Scientist: The target is a DUF3253 domain-containing protein from Actinomycetes, or possibly one domain of it: MPDHPSADELRAEILRIAEQRGSDKTLCPSEAARGLGGDTWRDLMPEARRIAFDLAGEGLVDVTQHGDRVEPGVRGPIRIRWVGEPG

The starting design is a nanobody: QVQLVESGGGLVQAGGSLRLSCAASGRTSSLYAMGWFRQAPGKEREFVAAISWGVGRTYYADSVKGRFTISRDNAKNTVYLQMNSLKPEDTAVYYCAASLLGKRLRYPEAYNYWGQGTQVTVSS

A model of the two together, with the target as the first chain:
């Protein structure tokens, strides 16, 4: 299936992996990108990163570097940690 | 981009059971969760149950806990609502819904796609 994944699909994949790992673990945005993008997964990285910060703004995840929450615009690799809604 | 088709509604005696199905088609890989709402005549649409697509976390309205079970078959892009111990007050049109969001799943505004509904009638 050669279609490029949509932003909605990438968002869903990030949420899926983050929730599966729980709040004690993290994922790199590349894990969602690789799950959807096949050989061209790197092309998805800017959008995966943008989506990660959008999800953090919605309160669904935290975006971190070295364990600290970071704001959009930081340089370097980020991690995504599930937060979810309070039960 | 996603179409939902409900089935399994009908007429049943109080105390009986029904199983509703909702098949999703289209770009279903974008979905975070699917759920069921119902609307009785003269009432607002109310939340019944939801299940997350990834981890299978379930959510239930208090009025149906212990009687209804939501489940999914990801390979078929289908969710099910097993309704046991049915009561006349369960009579309603049941709507399948699908969400991209990941929050506020008990509220209709969290759902981006809706089915056309299936009637469930529980007689005394």
């Amino acid at each position: 299936m050669p279609d490029h994944p949509s932003a909605d699909e990438l968002r869903a994949e990030i949420l899926r992996i983050a929730e599966q790992r729980g709040s004690d673990k993290t994922l790199c945005p590349s894990e969602a990108a690789r799950g959807l993008g096949g050989d061209t997964w790197r092309d998805l990285m800017p959008e995966a990163r943008r989506i990660a910060f959008d999800l953090a703004g919605e309160g669904l995840v935290d975006v971190t570097q070295h364990g600290d929450r970071v704001e959009p615009g930081v340089r370097g690799p980020i991690r995504i940690r599930w937060v979810g809604e309070p039960g | 981009q996603v179409q939902l088709v409900e089935s399994g509604g009908g007429l049943v005696q109080a105390g009986g059971s029904l199983r509703l199905s909702c098949a999703a088609s289209g770009r279903t890989s974008s979905l975070y969760a699917m759920g069921w709402f119902r609307q009785a005549p003269g009432k607002e649409r109310e939340f019944v149950a939801a299940i997350s697509w990834g981890v299978g976390r379930t959510y239930y309205a208090d009025s149906v806990k212990g009687r209804f079970t939501i489940s999914r078959d990801n390979a078929k892009n289908t969710v099910y609502l097993q309704m046991n111990s049915l009561k006349p007050e369960d009579t309603a049109v049941y709507y399948c819904a699908a969400s991209l969001l990941g929050k506020r799943l008990r509220y209709p505004e969290a759902y981006n796609y809706w089915g056309q509904g299936t009637q469930v009638t529980v007689s005394s």

How does it sit on the target?

Colleague: The predictions give it no settled position. Every structure and every change in binding here comes from computation rather than measurement. Residues are numbered sequentially along each chain, with no antibody scheme.

Scientist: If Y32K were made in the binder's CDR1, would binding suffer?

Colleague: Yes, predicted binding would suffer. An aromatic ring gives way to a flexible, positive side chain, but neither version is placed reliably enough for contacts to explain the loss.

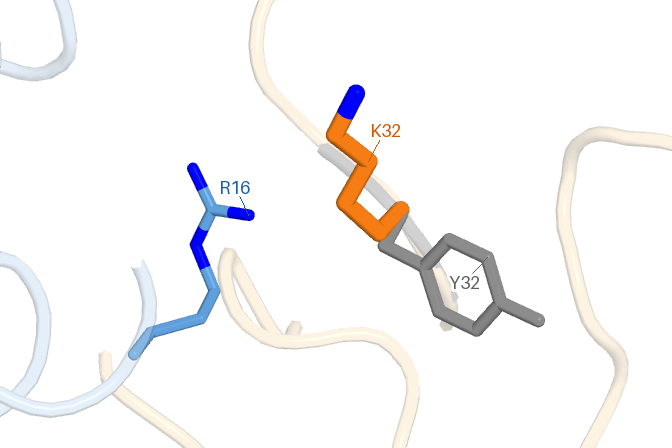
Y32K near target Arg16, with the old binder laid onto the new pose, the old side chain gray, the new one orange and target residues blue. Here and below, any dashes link polar atoms that lie close in one sampled model; the discussion ignores those that don't recur across predictions.

Scientist: Would R27S, also in CDR1, make the starting design worse or better?

Colleague: Worse, as modelled. Serine removes arginine's reach and charge, though with the binder still unplaced, no lost partner can be named.

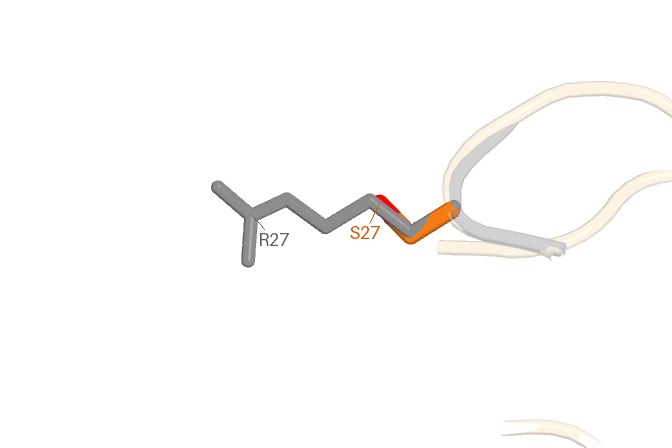
R27S, with the old binder laid onto the new pose and no target residue close enough to draw.

Scientist: In which direction does R57G, in CDR2, push binding?

Colleague: Downward, in the prediction, so the starting design stays. Glycine removes a positive side chain and loosens the backbone, but again there are no dependable contacts to interpret.

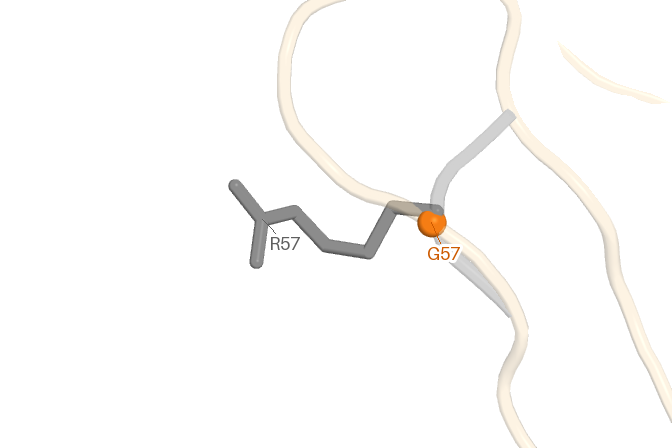
R57G, with the old binder laid onto the new pose and no target residue within drawing distance.

Scientist: Would binding suffer with S30I in CDR1?

Colleague: No, it is predicted to improve, and this becomes the best design so far. The binder now takes a defined position, with its Ile30 against Asp8 and Glu9 on a target helix. Even acidic residues have carbon stretches, and isoleucine may cover these better than a small, polar serine.

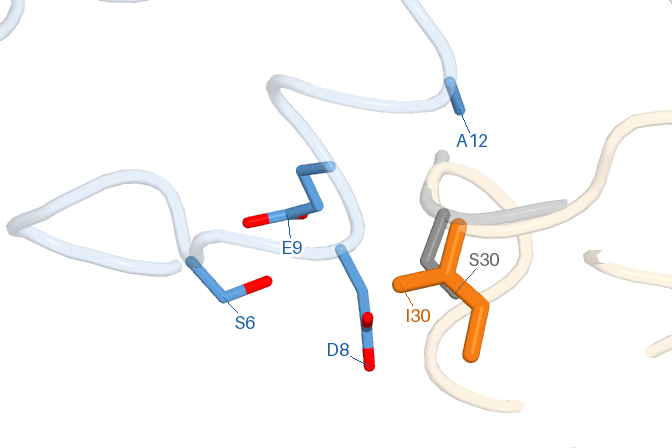
S30I beside target Ser6, Asp8, Glu9 and Ala12.

Scientist: From there, would I30Y together with S52D and R57K in CDR2 be worse or better?

Colleague: Far worse, by prediction, and the defined position is lost. Beforehand, the binder's Ile30 lies against the helix, its Ser52 grazes target Glu19, and its Arg57 forms a salt bridge with that glutamate. Aspartate could repel Glu19, lysine could miss it, and tyrosine could be too bulky, but their effects can't be separated.

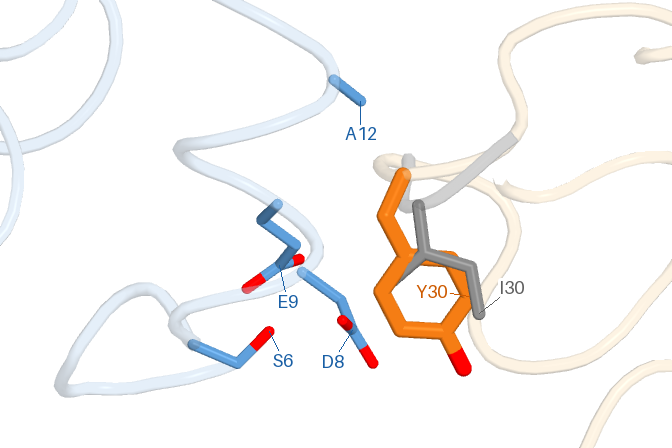
I30Y near target Ser6, Asp8, Glu9 and Ala12, with the variant laid onto the earlier design's pose.

Scientist: Which way does R106G, in CDR3, move binding?

Colleague: Sharply downward, as computed. Binder Arg106 hydrogen-bonds to the backbone of target Gly87, at the chain's end, and with glycine the binder has no reliable placement. Losing that bond, or making the loop floppier, may be responsible.

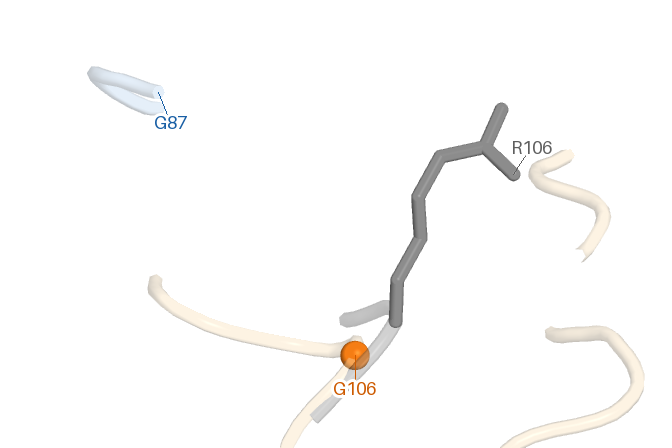
R106G beside target Gly87.

Scientist: If I30H, V55I in CDR2 and L101R in CDR3 were combined, would binding suffer?

Colleague: Yes, predicted binding would suffer greatly, with no clear position left. All three disturb existing binder contacts: Ile30 with target Asp8 and Glu9, Val55 with target Glu19 and Gln20, and Leu101's backbone hydrogen bond to target Arg11. A new arginine near Arg11 might be repelled, but no single substitution can be blamed.

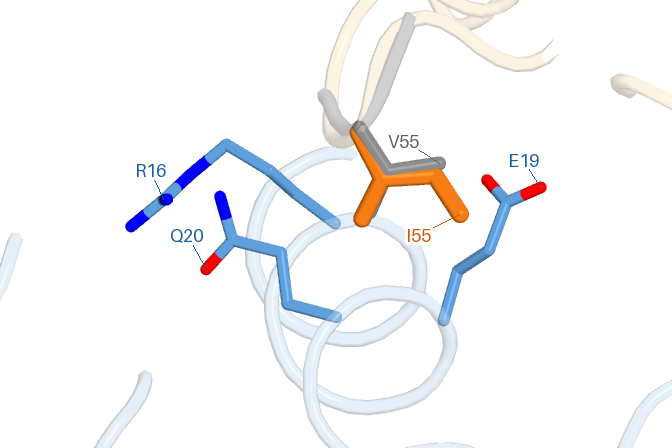
V55I near target Arg16, Glu19 and Gln20, with the variant laid onto the earlier design's pose.

Scientist: Hypothetically, would G102P in CDR3 make the S30I design worse or better?

Colleague: Far better in the prediction, making it the best design so far. Binder Gly102 only brushes target Leu60, whereas proline nestles against Leu15, Leu60 and Trp82, a hydrophobic patch drawn from a helix, a loop and a strand. Its ring probably supplies missing nonpolar surface while stiffening CDR3.

Other contacts shift too. Binder Leu101 now meets target Leu60, and binder Lys103 forms a salt bridge with target Glu58. The gain comes despite binder Tyr32 leaving target Leu15, and binder Leu100 and Leu101 losing their backbone hydrogen bonds to target Arg11.

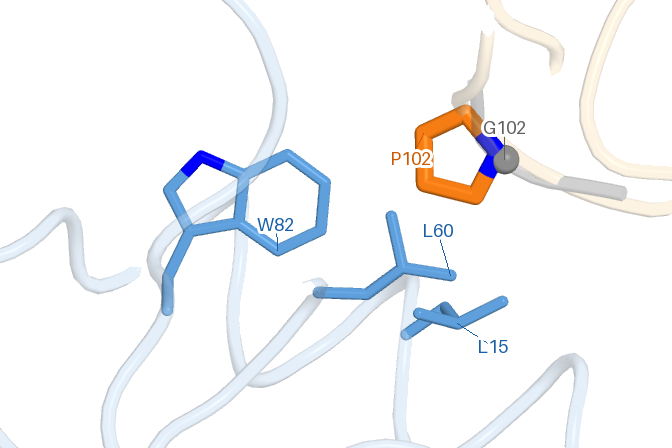
G102P beside target Leu15, Leu60 and Trp82.

Scientist: With Pro102 kept, in which direction does nearby L100P push binding?

Colleague: Steeply downward, as modelled. Either side chain only skims target Arg11 and Leu15, but binder Arg57 loses its salt bridge to target Glu19, and binder Leu101 comes off target Leu60. That suggests proline here distorts the loop and shifts the binder.

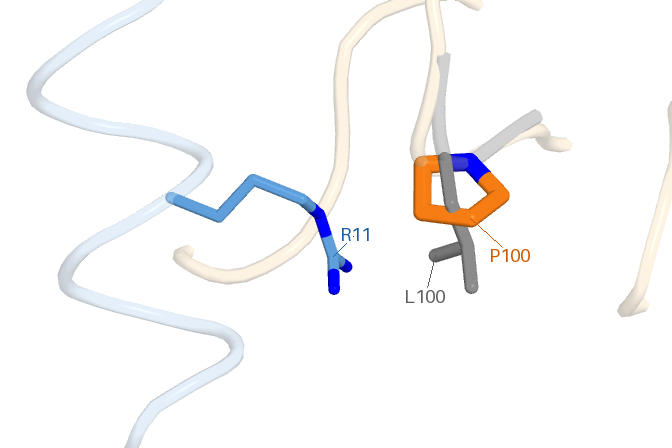
L100P beside target Arg11.

Scientist: Would binding suffer if I30S and P102G were made along with W53P in CDR2?

Colleague: Yes, severely, according to the prediction, and the binder no longer settles anywhere. The reversions remove the side chains lying against target Asp8 and Glu9 and against the hydrophobic patch, which likely matters. Binder Trp53 has no consistent contact, though proline there could also bend CDR2.

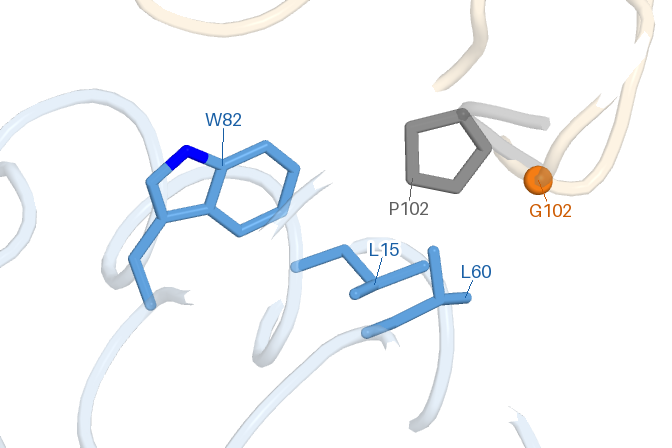
P102G beside target Leu15, Leu60 and Trp82.

Scientist: Would Y32F in CDR1 make the binder worse or better?

Colleague: Neither, as predicted, so it isn't carried forward. Binder Tyr32 rests against target Glu19 and Trp82 and hydrogen-bonds to the glutamate. Phenylalanine loses that bond, keeps the packing and adds target Leu15, while binder Ser52 picks up a hydrogen bond to Glu19. These changes may cancel out.

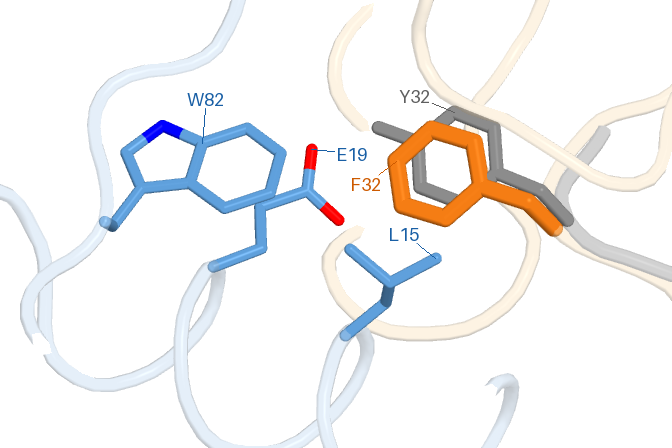
Y32F beside target Leu15, Glu19 and Trp82.

Scientist: Where does binding go when Y32F comes with S29R in CDR1 and W53L?

Colleague: Upward, in the prediction, and all three enter the best design so far. Binder Arg29 lies against target Glu9 as serine did, but without the hydrogen bond. Binder Phe32 again adds target Leu15, and target Glu19 gains the bond from binder Ser52 while losing its salt bridge with binder Arg57. Neither residue at binder position 53 touches the target steadily, so the contacts leave the gain unexplained.

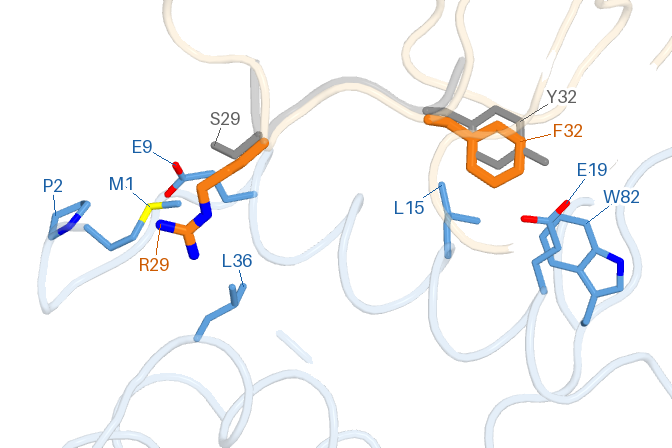
Y32F and S29R, with target residues including Glu9, Leu15, Glu19 and Trp82.

Scientist: If I30F were made next, would binding suffer?

Colleague: Yes, the computed loss is large. Phenylalanine still meets target Asp8 and Glu9, but binder Arg29 comes away from Glu9, and binder Leu101 from target Leu60. The bigger ring may wedge the surfaces apart.

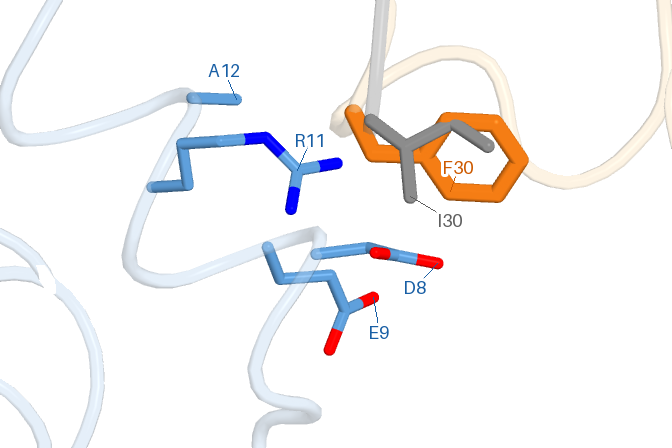
I30F beside target Asp8, Glu9, Arg11 and Ala12.

Scientist: Would the reversion R29S alone be worse or better?

Colleague: Neither, as modelled, so Arg29 stays. Serine hydrogen-bonds to target Glu9 where arginine leans against it, and either seems adequate. Since Y32F alone is also neutral, the three-substitution gain may come from W53L or from a combination, but W53L is never tried by itself.

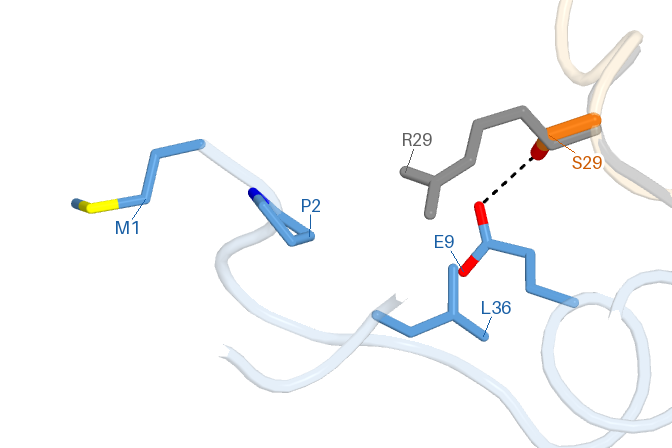
R29S with target Met1, Pro2, Glu9 and Leu36.

Scientist: In which direction does R29S push binding when joined by S52T and by A110R in CDR3?

Colleague: Downward, by prediction. Binder Ser29 again bonds to target Glu9, binder Thr52 keeps the hydrogen bond to target Glu19 and adds packing, and binder position 110 has no stable contact either way. With R29S neutral alone, suspicion falls on the other two, though the contacts show no cause.

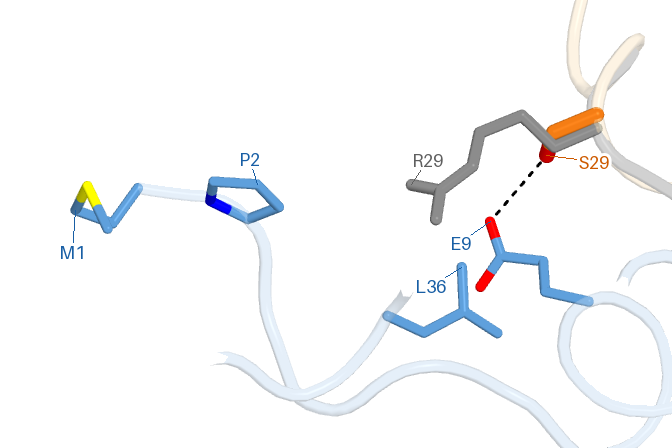
R29S in the combined variant, with target Met1, Pro2, Glu9 and Leu36.

Scientist: Would binding suffer with V55R in CDR2?

Colleague: No, it is expected to hold steady, and Val55 stays. Valine touches target Glu19 and Gln20, while arginine touches only Glu19. Despite the opposite charges, no salt bridge appears, which may be why nothing is gained.

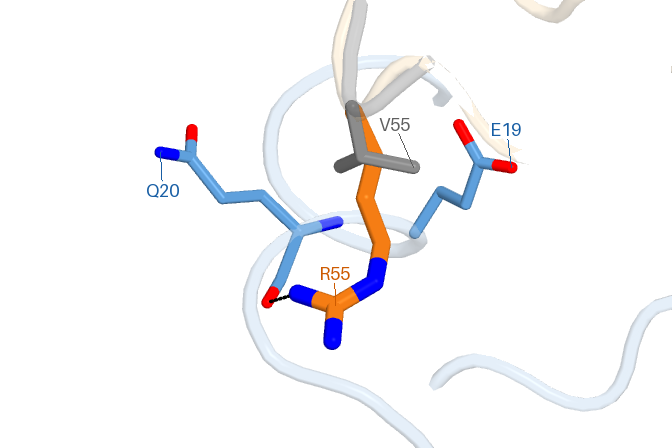
V55R beside target Glu19 and Gln20.

Scientist: Which design is best overall?

Colleague: The one carrying S29R, S30I, Y32F, W53L and G102P. It has a confidently modelled interface and is predicted to bind far better than the start.

Its sequence is: QVQLVESGGGLVQAGGSLRLSCAASGRTRILFAMGWFRQAPGKEREFVAAISLGVGRTYYADSVKGRFTISRDNAKNTVYLQMNSLKPEDTAVYYCAASLLPKRLRYPEAYNYWGQGTQVTVSS

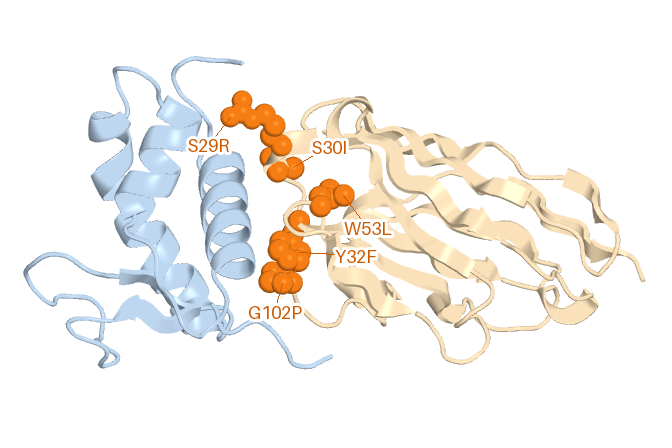
The whole final complex, with the target pale blue, the binder pale orange and the side chains that differ from the start as orange spheres.

Scientist: So what does this target want from a binder?

Colleague: The predictions favor compact nonpolar side chains at two binder positions: proline at 102, against target Leu15, Leu60 and Trp82, and isoleucine at 30, against target Asp8 and Glu9. An aromatic ring at binder position 32, phenylalanine or tyrosine, covers target Glu19 and Trp82.

Around these, the binder's Arg27, Ser52 and Arg104 backbone hydrogen-bond to target Ser6, Glu19 and Glu85, respectively, while its Leu101 and Lys103 lie against target Leu60. Binder Arg106 appears worth keeping. There is more freedom at binder position 29, which accepts serine or arginine, and at 55, which accepts valine or arginine.

In the binder, the predictions argue against a bulky ring at 30, proline at 100 and glycine at 102 or 106, and, on the starting design, against Y32K, R27S and R57G. They favor proline where its ring meets the hydrophobic patch, but not two residues earlier, where it adds no packing.